# Nanobody variants against a YCII-related domain-containing protein

The target is a YCII-related domain-containing protein from *Paenibacillus*.

Target sequence: MSDKQEFIYVIRLQPAYVDRSTWTDRENTIVEEHFQYLLQLKEAGELILAGRTETYDEKTFGIVILRVDNELEARLIMEQDPAVSSQLMISELYPYRIAVM

Starting nanobody, numbered sequentially rather than by an antibody scheme: EVQLVESGGGVVQPGGSLRLSCAASGFTFSQYIMYWYRQAAGIERELIASIFSSGITKYVDSVKGRFTISRDNSENTMYLQMNSLRAEDTGLYYCATAKIRDGELYIVWGQGTLVTVSS

The predicted pose of the binder on its target:
Amino acid sequence: MSDKQEFIYVIRLQPAYVDRSTWTDRENTIVEEHFQYLLQLKEAGELILAGRTETYDEKTFGIVILRVDNELEARLIMEQDPAVSSQLMISELYPYRIAVM
Amino acid sequence: EVQLVESGGGVVQPGGSLRLSCAASGFTFSQYIMYWYRQAAGIERELIASIFSSGITKYVDSVKGRFTISRDNSENTMYLQMNSLRAEDTGLYYCATAKIRDGELYIVWGQGTLVTVSS
């Protein structure tokens, strides 16, 4: 049996970035780097699923579901995500259980 | 408990200057973006300035070149230097930060400090 654990981190835009009309190439580049980071996590076998809501308002959020060895590893992954480390987005990590896939 | 306390508001003539302070406690101040909002009578609160953990700053057009946000992480304090003040700058000024809890964003507000620009 695998001894890996599941985690979810939730990401949301910081108030400084909620108004998309103020975005420049910098913010768009960070989003692209974030997407590439998620692809790298998938190739490493650490990512189960990532996605976001499409409400396009202050309630829009993304999720990243991980399967990794422990919480420390999950937290490092979340903190190294370009969307998080750039402070484009704010995040929170939770232990998680996948019930149905 | 996160607490934010603004100070430095007052009455000033057009063209004058004020410096606002925000004392923060109850969180790791250096890791959070800090914000200044303002609220004129009858209007919703408006984000006017942001300062990132790195020291990078962001302003709305109406205050660019006149206002300067800064932070002192060793003192858990954020500042807003307001120069060339105009009557339109009159309002309550709030210090704020954003947190995420139970998957939802919420903004922590100070009590506000009043700035009145009048001749």

All structures and outcomes described here are computed predictions, and none has been checked by experiment.

## Round 1: Ser53 and Ile107

The nanobody receives two replacements, serine 53 to glycine in CDR2 and isoleucine 107 to valine in CDR3. Ser53 hydrogen-bonds to target Gln87 through both backbone and side chain, while Ile107 grazes target Pro15. The variant ranks worse than the starting design and is dropped. It has no reliable modelled pose. Losing the serine hydroxyl may matter, but neither replacement is isolated.

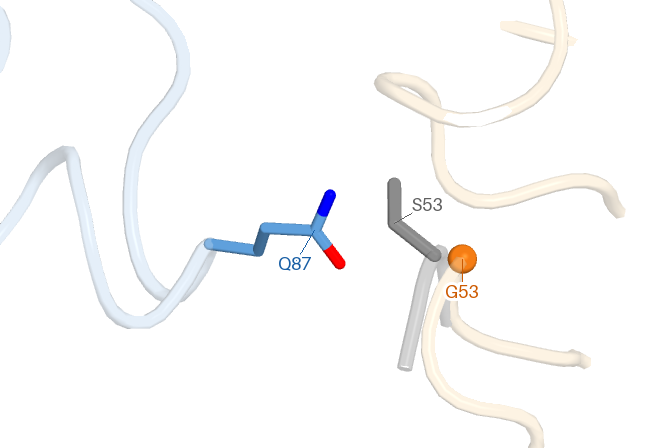
Serine 53 to glycine near target Gln87, with the old side chain gray, the new residue orange and the target blue. Dashes in these pictures mark polar contacts in a single prediction; the text counts only contacts that most of the models share.

## Round 2: Ile100 and Arg101

In CDR3, this round changes isoleucine 100 to histidine and arginine 101 to lysine. Ile100 rests against target Arg12, Ile90, Ser91 and Glu92, and Arg101 skims target Glu92 and Tyr94. The predicted effect is negative, so the starting design stays. The complex is not modelled confidently. A polar ring at the closely packed position 100 is the likelier cause, though unproven.

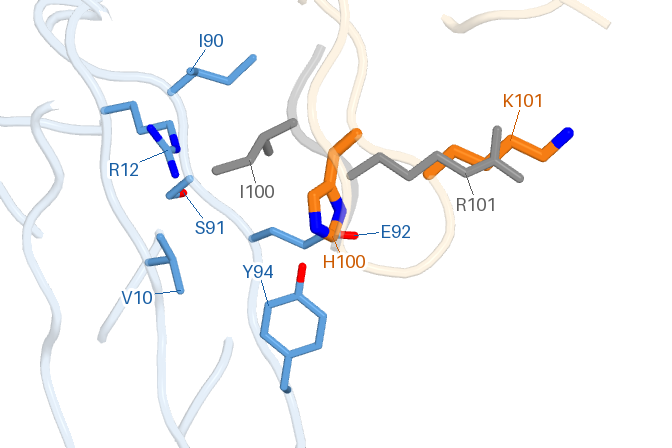
Isoleucine 100 to histidine and arginine 101 to lysine, overlaid on the earlier pose near target Arg12, Ile90, Glu92 and Tyr94.

## Round 3: Asp102

The replacement is aspartate 102 to lysine, at a CDR3 residue whose backbone hydrogen-bonds to target Tyr94. Computed binding goes down, and aspartate is retained. No dependable pose explains this, although a positive charge might be unwelcome on a loop that lies against target Arg12.

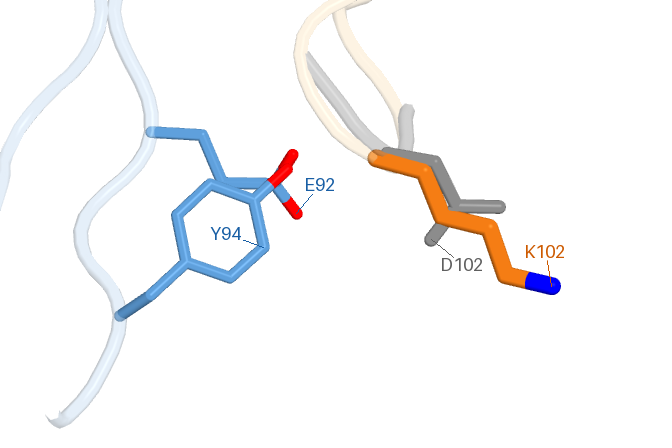
Aspartate 102 to lysine beside target Glu92 and Tyr94.

## Round 4: Phe52

This round changes phenylalanine 52 to serine in CDR2, where the ring lies against target Tyr17. The variant ranks far better and becomes the best design so far.

Ser52 only brushes target Gln87, but contacts appear elsewhere. Nanobody Leu47 meets target Pro15, nanobody Ile56 meets target Arg26, and nanobody Lys58 hydrogen-bonds to target Thr22. Removing the bulky ring probably lets this face of the nanobody settle closer.

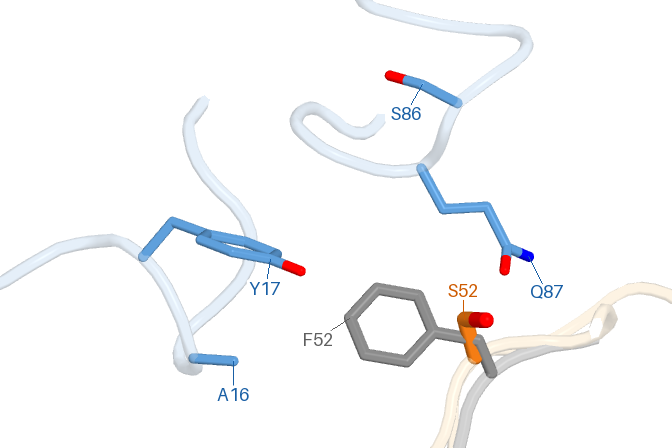
Phenylalanine 52 to serine among target Ala16, Tyr17, Ser86 and Gln87.

## Round 5: Ile100 and Gly103

The CDR3 replacements are isoleucine 100 to glutamine and glycine 103 to aspartate. Ile100 covers the target strands around Arg12 and Ile90, and the Gly103 backbone hydrogen-bonds to target Arg12, Glu92 and Tyr94. The pair is predicted to bind far worse and is discarded. Its placement is uncertain. Glutamine may weaken nonpolar packing, or aspartate may disturb a backbone shape that glycine adopts easily.

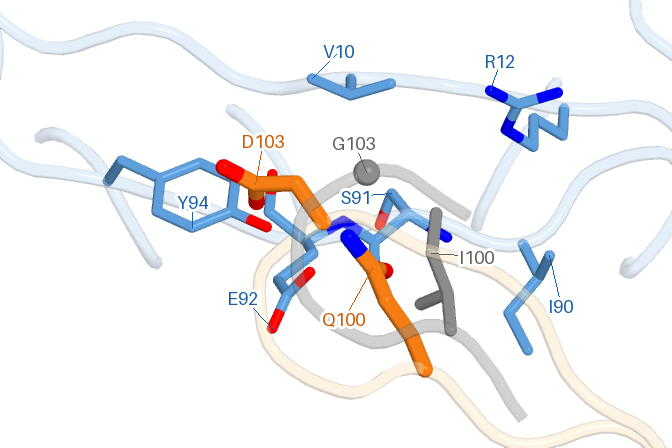
Isoleucine 100 to glutamine and glycine 103 to aspartate, overlaid on the earlier pose near target Arg12, Ile90, Glu92 and Tyr94.

## Round 6: Tyr35 and Leu105

Tyrosine 35 to threonine in CDR1 accompanies leucine 105 to tryptophan in CDR3. Tyr35 hydrogen-bonds to target Gln14 and contacts target Pro15 and Ala16, while Leu105 leans on target Arg12 and Pro15. Computed binding goes down sharply, and neither replacement is kept. No trustworthy pose emerges. A gap left by the tyrosine ring or crowding by tryptophan could be responsible.

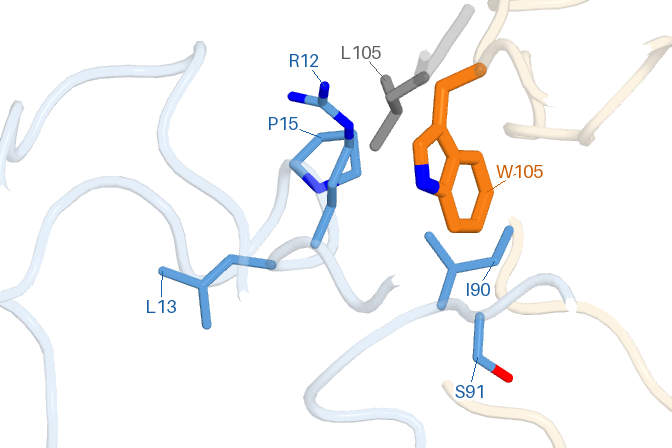
Leucine 105 to tryptophan, overlaid on the earlier pose near target Arg12, Pro15 and Ile90.

## Round 7: Ile56 and Ile100

This variant combines isoleucine 56 to tryptophan in CDR2 with isoleucine 100 to tyrosine in CDR3. Ile56 contacts Arg26 on a target helix, and Ile100 sits on the target strands. It ranks far worse, so both isoleucines stay. The new contacts cannot be assigned reliably, but either aromatic group may be too large for its site.

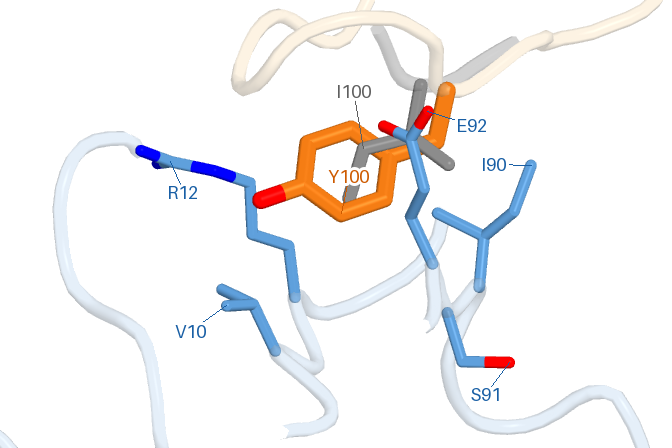
Isoleucine 100 to tyrosine near target Val10, Arg12, Ile90, Ser91 and Glu92.

## Round 8: Lys99

The replacement is lysine 99 to threonine, at a CDR3 position in marginal contact with target Ile90. Computed binding is essentially unchanged, and the best design so far keeps lysine. Threonine makes the same faint contact, suggesting that this side chain contributes little.

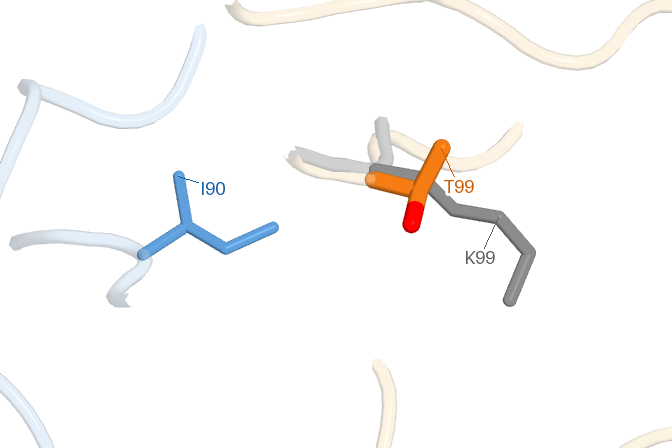
Lysine 99 to threonine beside target Ile90.

## Round 9: Ile100

Isoleucine 100 to valine alters the CDR3 residue that contacts target Arg12, Ile90, Ser91 and Glu92. The variant is predicted to bind worse and is set aside.

Val100 still reaches Ile90 and Glu92 but loses its packing with Arg12 and Ser91. The backbone hydrogen bond from nanobody Asp102 to target Tyr94 also disappears. Isoleucine's extra carbon appears both to fill this site and to help position the loop.

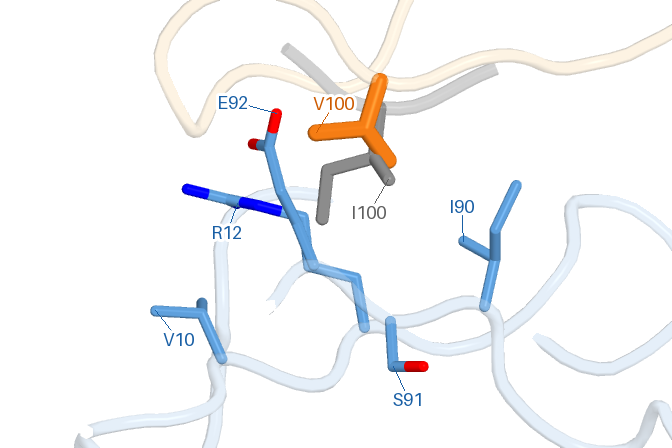
Isoleucine 100 to valine near target Arg12, Ile90, Ser91 and Glu92.

## Round 10: Lys58

This round changes lysine 58 to aspartate in CDR2. The lysine lies along target Ala16 and Tyr17 and hydrogen-bonds to the Ala16 backbone and to target Thr22. The predicted effect is strongly negative, and lysine remains. The pose is unresolved, but aspartate is short and cannot donate side-chain hydrogen bonds, so it probably forfeits these links.

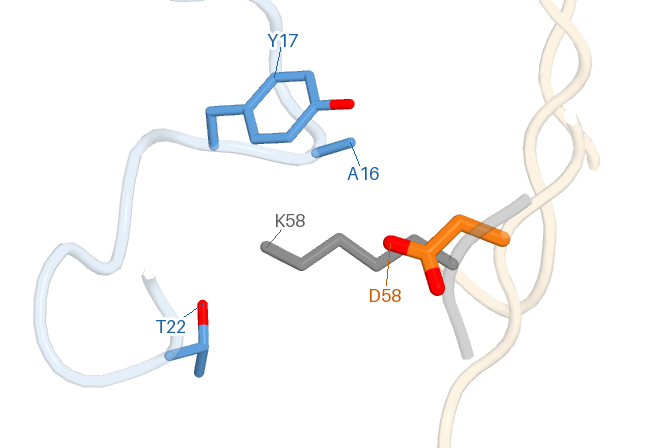
Lysine 58 to aspartate near target Ala16, Tyr17 and Thr22.

## Round 11: Ala98

The replacement is alanine 98 to leucine in CDR3, where the methyl group meets target Pro15. The variant ranks far worse and is not carried forward. It cannot be placed confidently on the target, plausibly because the space beside the proline is too tight for leucine.

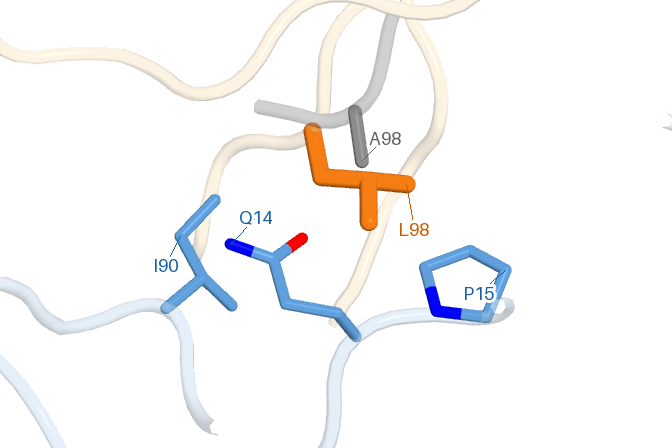
Alanine 98 to leucine near target Gln14, Pro15 and Ile90.

## Round 12: Ser52

Serine 52 to tyrosine alters the CDR2 residue that lightly touches target Gln87. Computed binding goes down steeply, so serine stays. Although no reliable complex results, the outcome agrees with round 4: an aromatic ring here seems to obstruct close approach.

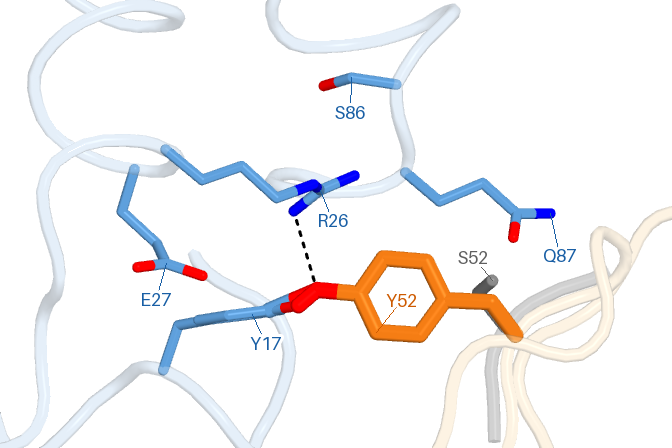
Serine 52 to tyrosine among target Tyr17, Arg26, Glu27, Ser86 and Gln87.

## Round 13: Asp102

This round changes aspartate 102 to phenylalanine in CDR3. In the best design so far, the Asp102 backbone hydrogen-bonds to target Glu92 and Tyr94. The predicted effect is positive, and Phe102 is carried forward with Ser52.

The same backbone bonds persist, so the contacts do not explain the gain. Removing a negative charge near Glu92 may help. Since lysine ranks worse in the starting design, any preference seems to be for an uncharged or hydrophobic side chain rather than the opposite charge.

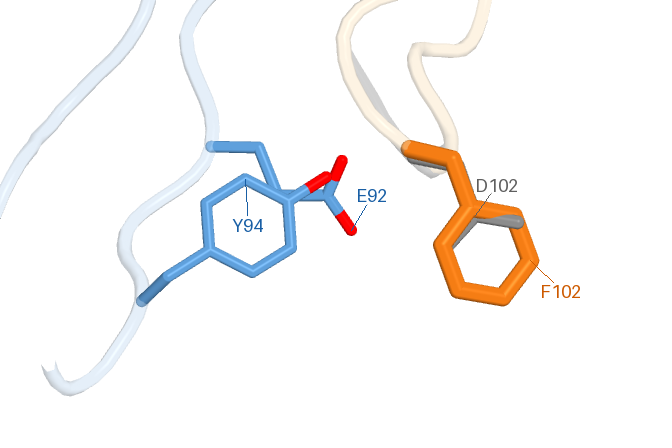
Aspartate 102 to phenylalanine beside target Glu92 and Tyr94.

## Round 14: Tyr35 and Ile100

The replacements are tyrosine 35 to phenylalanine in CDR1 and isoleucine 100 to threonine in CDR3. Tyr35 engages the target loop from Gln14 to Ala16, and Ile100 covers the strands around target Ile90. The variant is predicted to bind far worse and is dropped. Its binding mode is uncertain. Phenylalanine lacks the hydroxyl for bonding to Gln14, and threonine is smaller and more polar than isoleucine, so either could contribute.

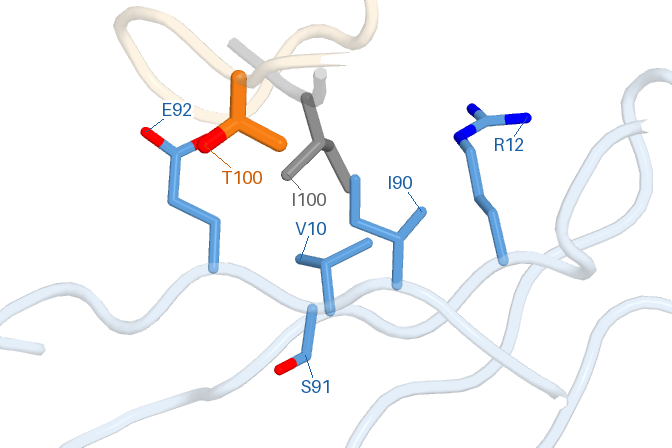
Isoleucine 100 to threonine, overlaid on the earlier pose near target Arg12, Ile90, Ser91 and Glu92.

## Round 15: Ile33

Isoleucine 33 to threonine alters a CDR1 residue resting against target Gln14. The variant ranks far worse, leaving the best design so far unchanged. No firm pose is available, but threonine may bury a hydroxyl without a partner where a nonpolar surface is preferred.

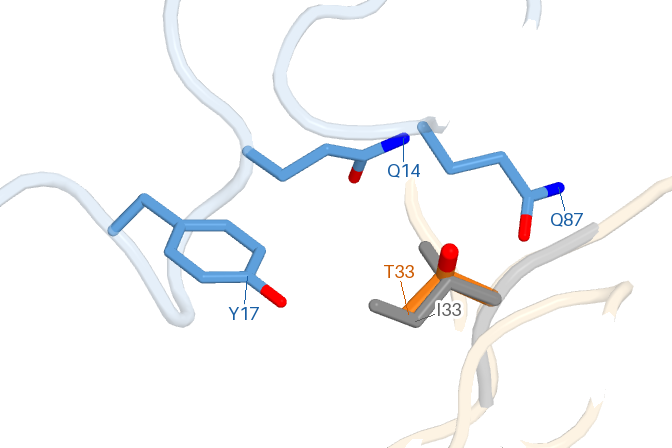
Isoleucine 33 to threonine, overlaid on the earlier pose near target Gln14, Tyr17 and Gln87.

## Round 16: Ile33

At the same contact with target Gln14, the replacement is isoleucine 33 to valine. The predicted effect is about neutral, and isoleucine is retained. Val33 contacts both Gln14 and Gln87 of the target. Valine and threonine have similar shapes, so the loss in round 15 probably reflects polarity rather than size.

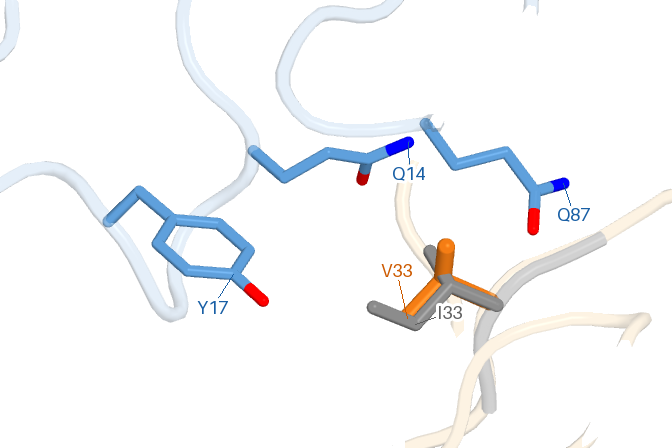
Isoleucine 33 to valine near target Gln14, Tyr17 and Gln87.

## Round 17: Ile33 and Ser52

This round pairs isoleucine 33 to valine in CDR1 with serine 52 to threonine in CDR2. Ile33 contacts target Gln14, and Ser52 just reaches target Gln87. Computed binding goes up, and both replacements are kept.

Val33 contacts Gln14 and Gln87, and Thr52 now sits against Gln87. Because valine alone is neutral, the gain probably comes from threonine's added methyl group, though it may depend on having valine nearby.

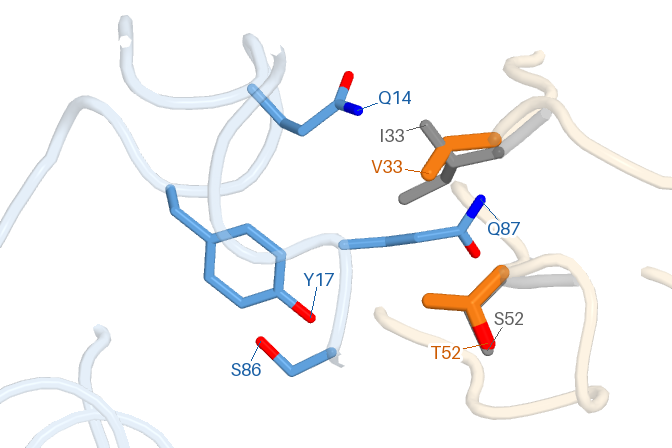
Isoleucine 33 to valine and serine 52 to threonine among target Gln14, Tyr17, Ser86 and Gln87.

## The best design overall

The best design carries isoleucine 33 to valine, phenylalanine 52 to threonine and aspartate 102 to phenylalanine. It ranks far better than the starting design, and its interface is predicted with confidence.

Final sequence: EVQLVESGGGVVQPGGSLRLSCAASGFTFSQYVMYWYRQAAGIERELIASITSSGITKYVDSVKGRFTISRDNSENTMYLQMNSLRAEDTGLYYCATAKIRFGELYIVWGQGTLVTVSS

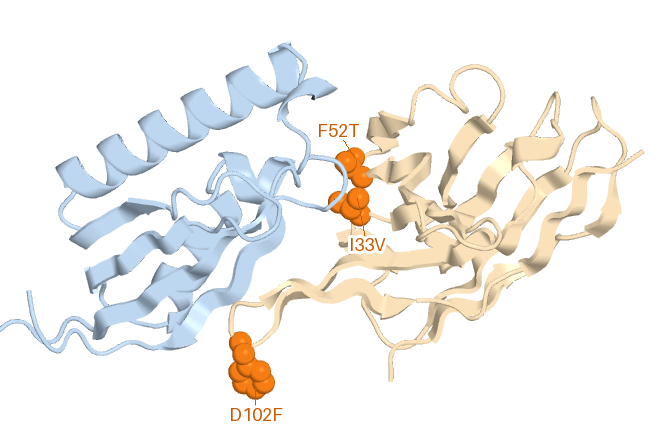
The final complex, with the target pale blue, the nanobody pale orange and the side chains that differ from the start as orange spheres.

## What the predictions favor

Around target Gln14 to Tyr17 and Gln87, the predictions favor a close fit. The nanobody does best with nonpolar valine or isoleucine at 33, compact threonine or serine at 52, alanine at 98 and a long hydrogen-bond donor, lysine, at 58. Its Gln31, Tyr35 and Ser53 supply further modelled hydrogen bonds, and Ile56 and framework Leu47 add packing, although none of these is varied alone.

On the target strands, the predictions favor isoleucine at nanobody position 100 and phenylalanine over either charged residue tried at 102. The backbones of Phe102 and Gly103 together bond to target Arg12, Glu92 and Tyr94. Nanobody Glu104 forms a salt bridge with Arg12, and nanobody Leu105 lies against both that arginine and target Pro15.

The nanobody replacements to avoid, on these predictions, are aromatic rings at 52, bulk at 98, a polar group at 33, aspartate at 58, lysine at 102 and a shorter side chain at 100.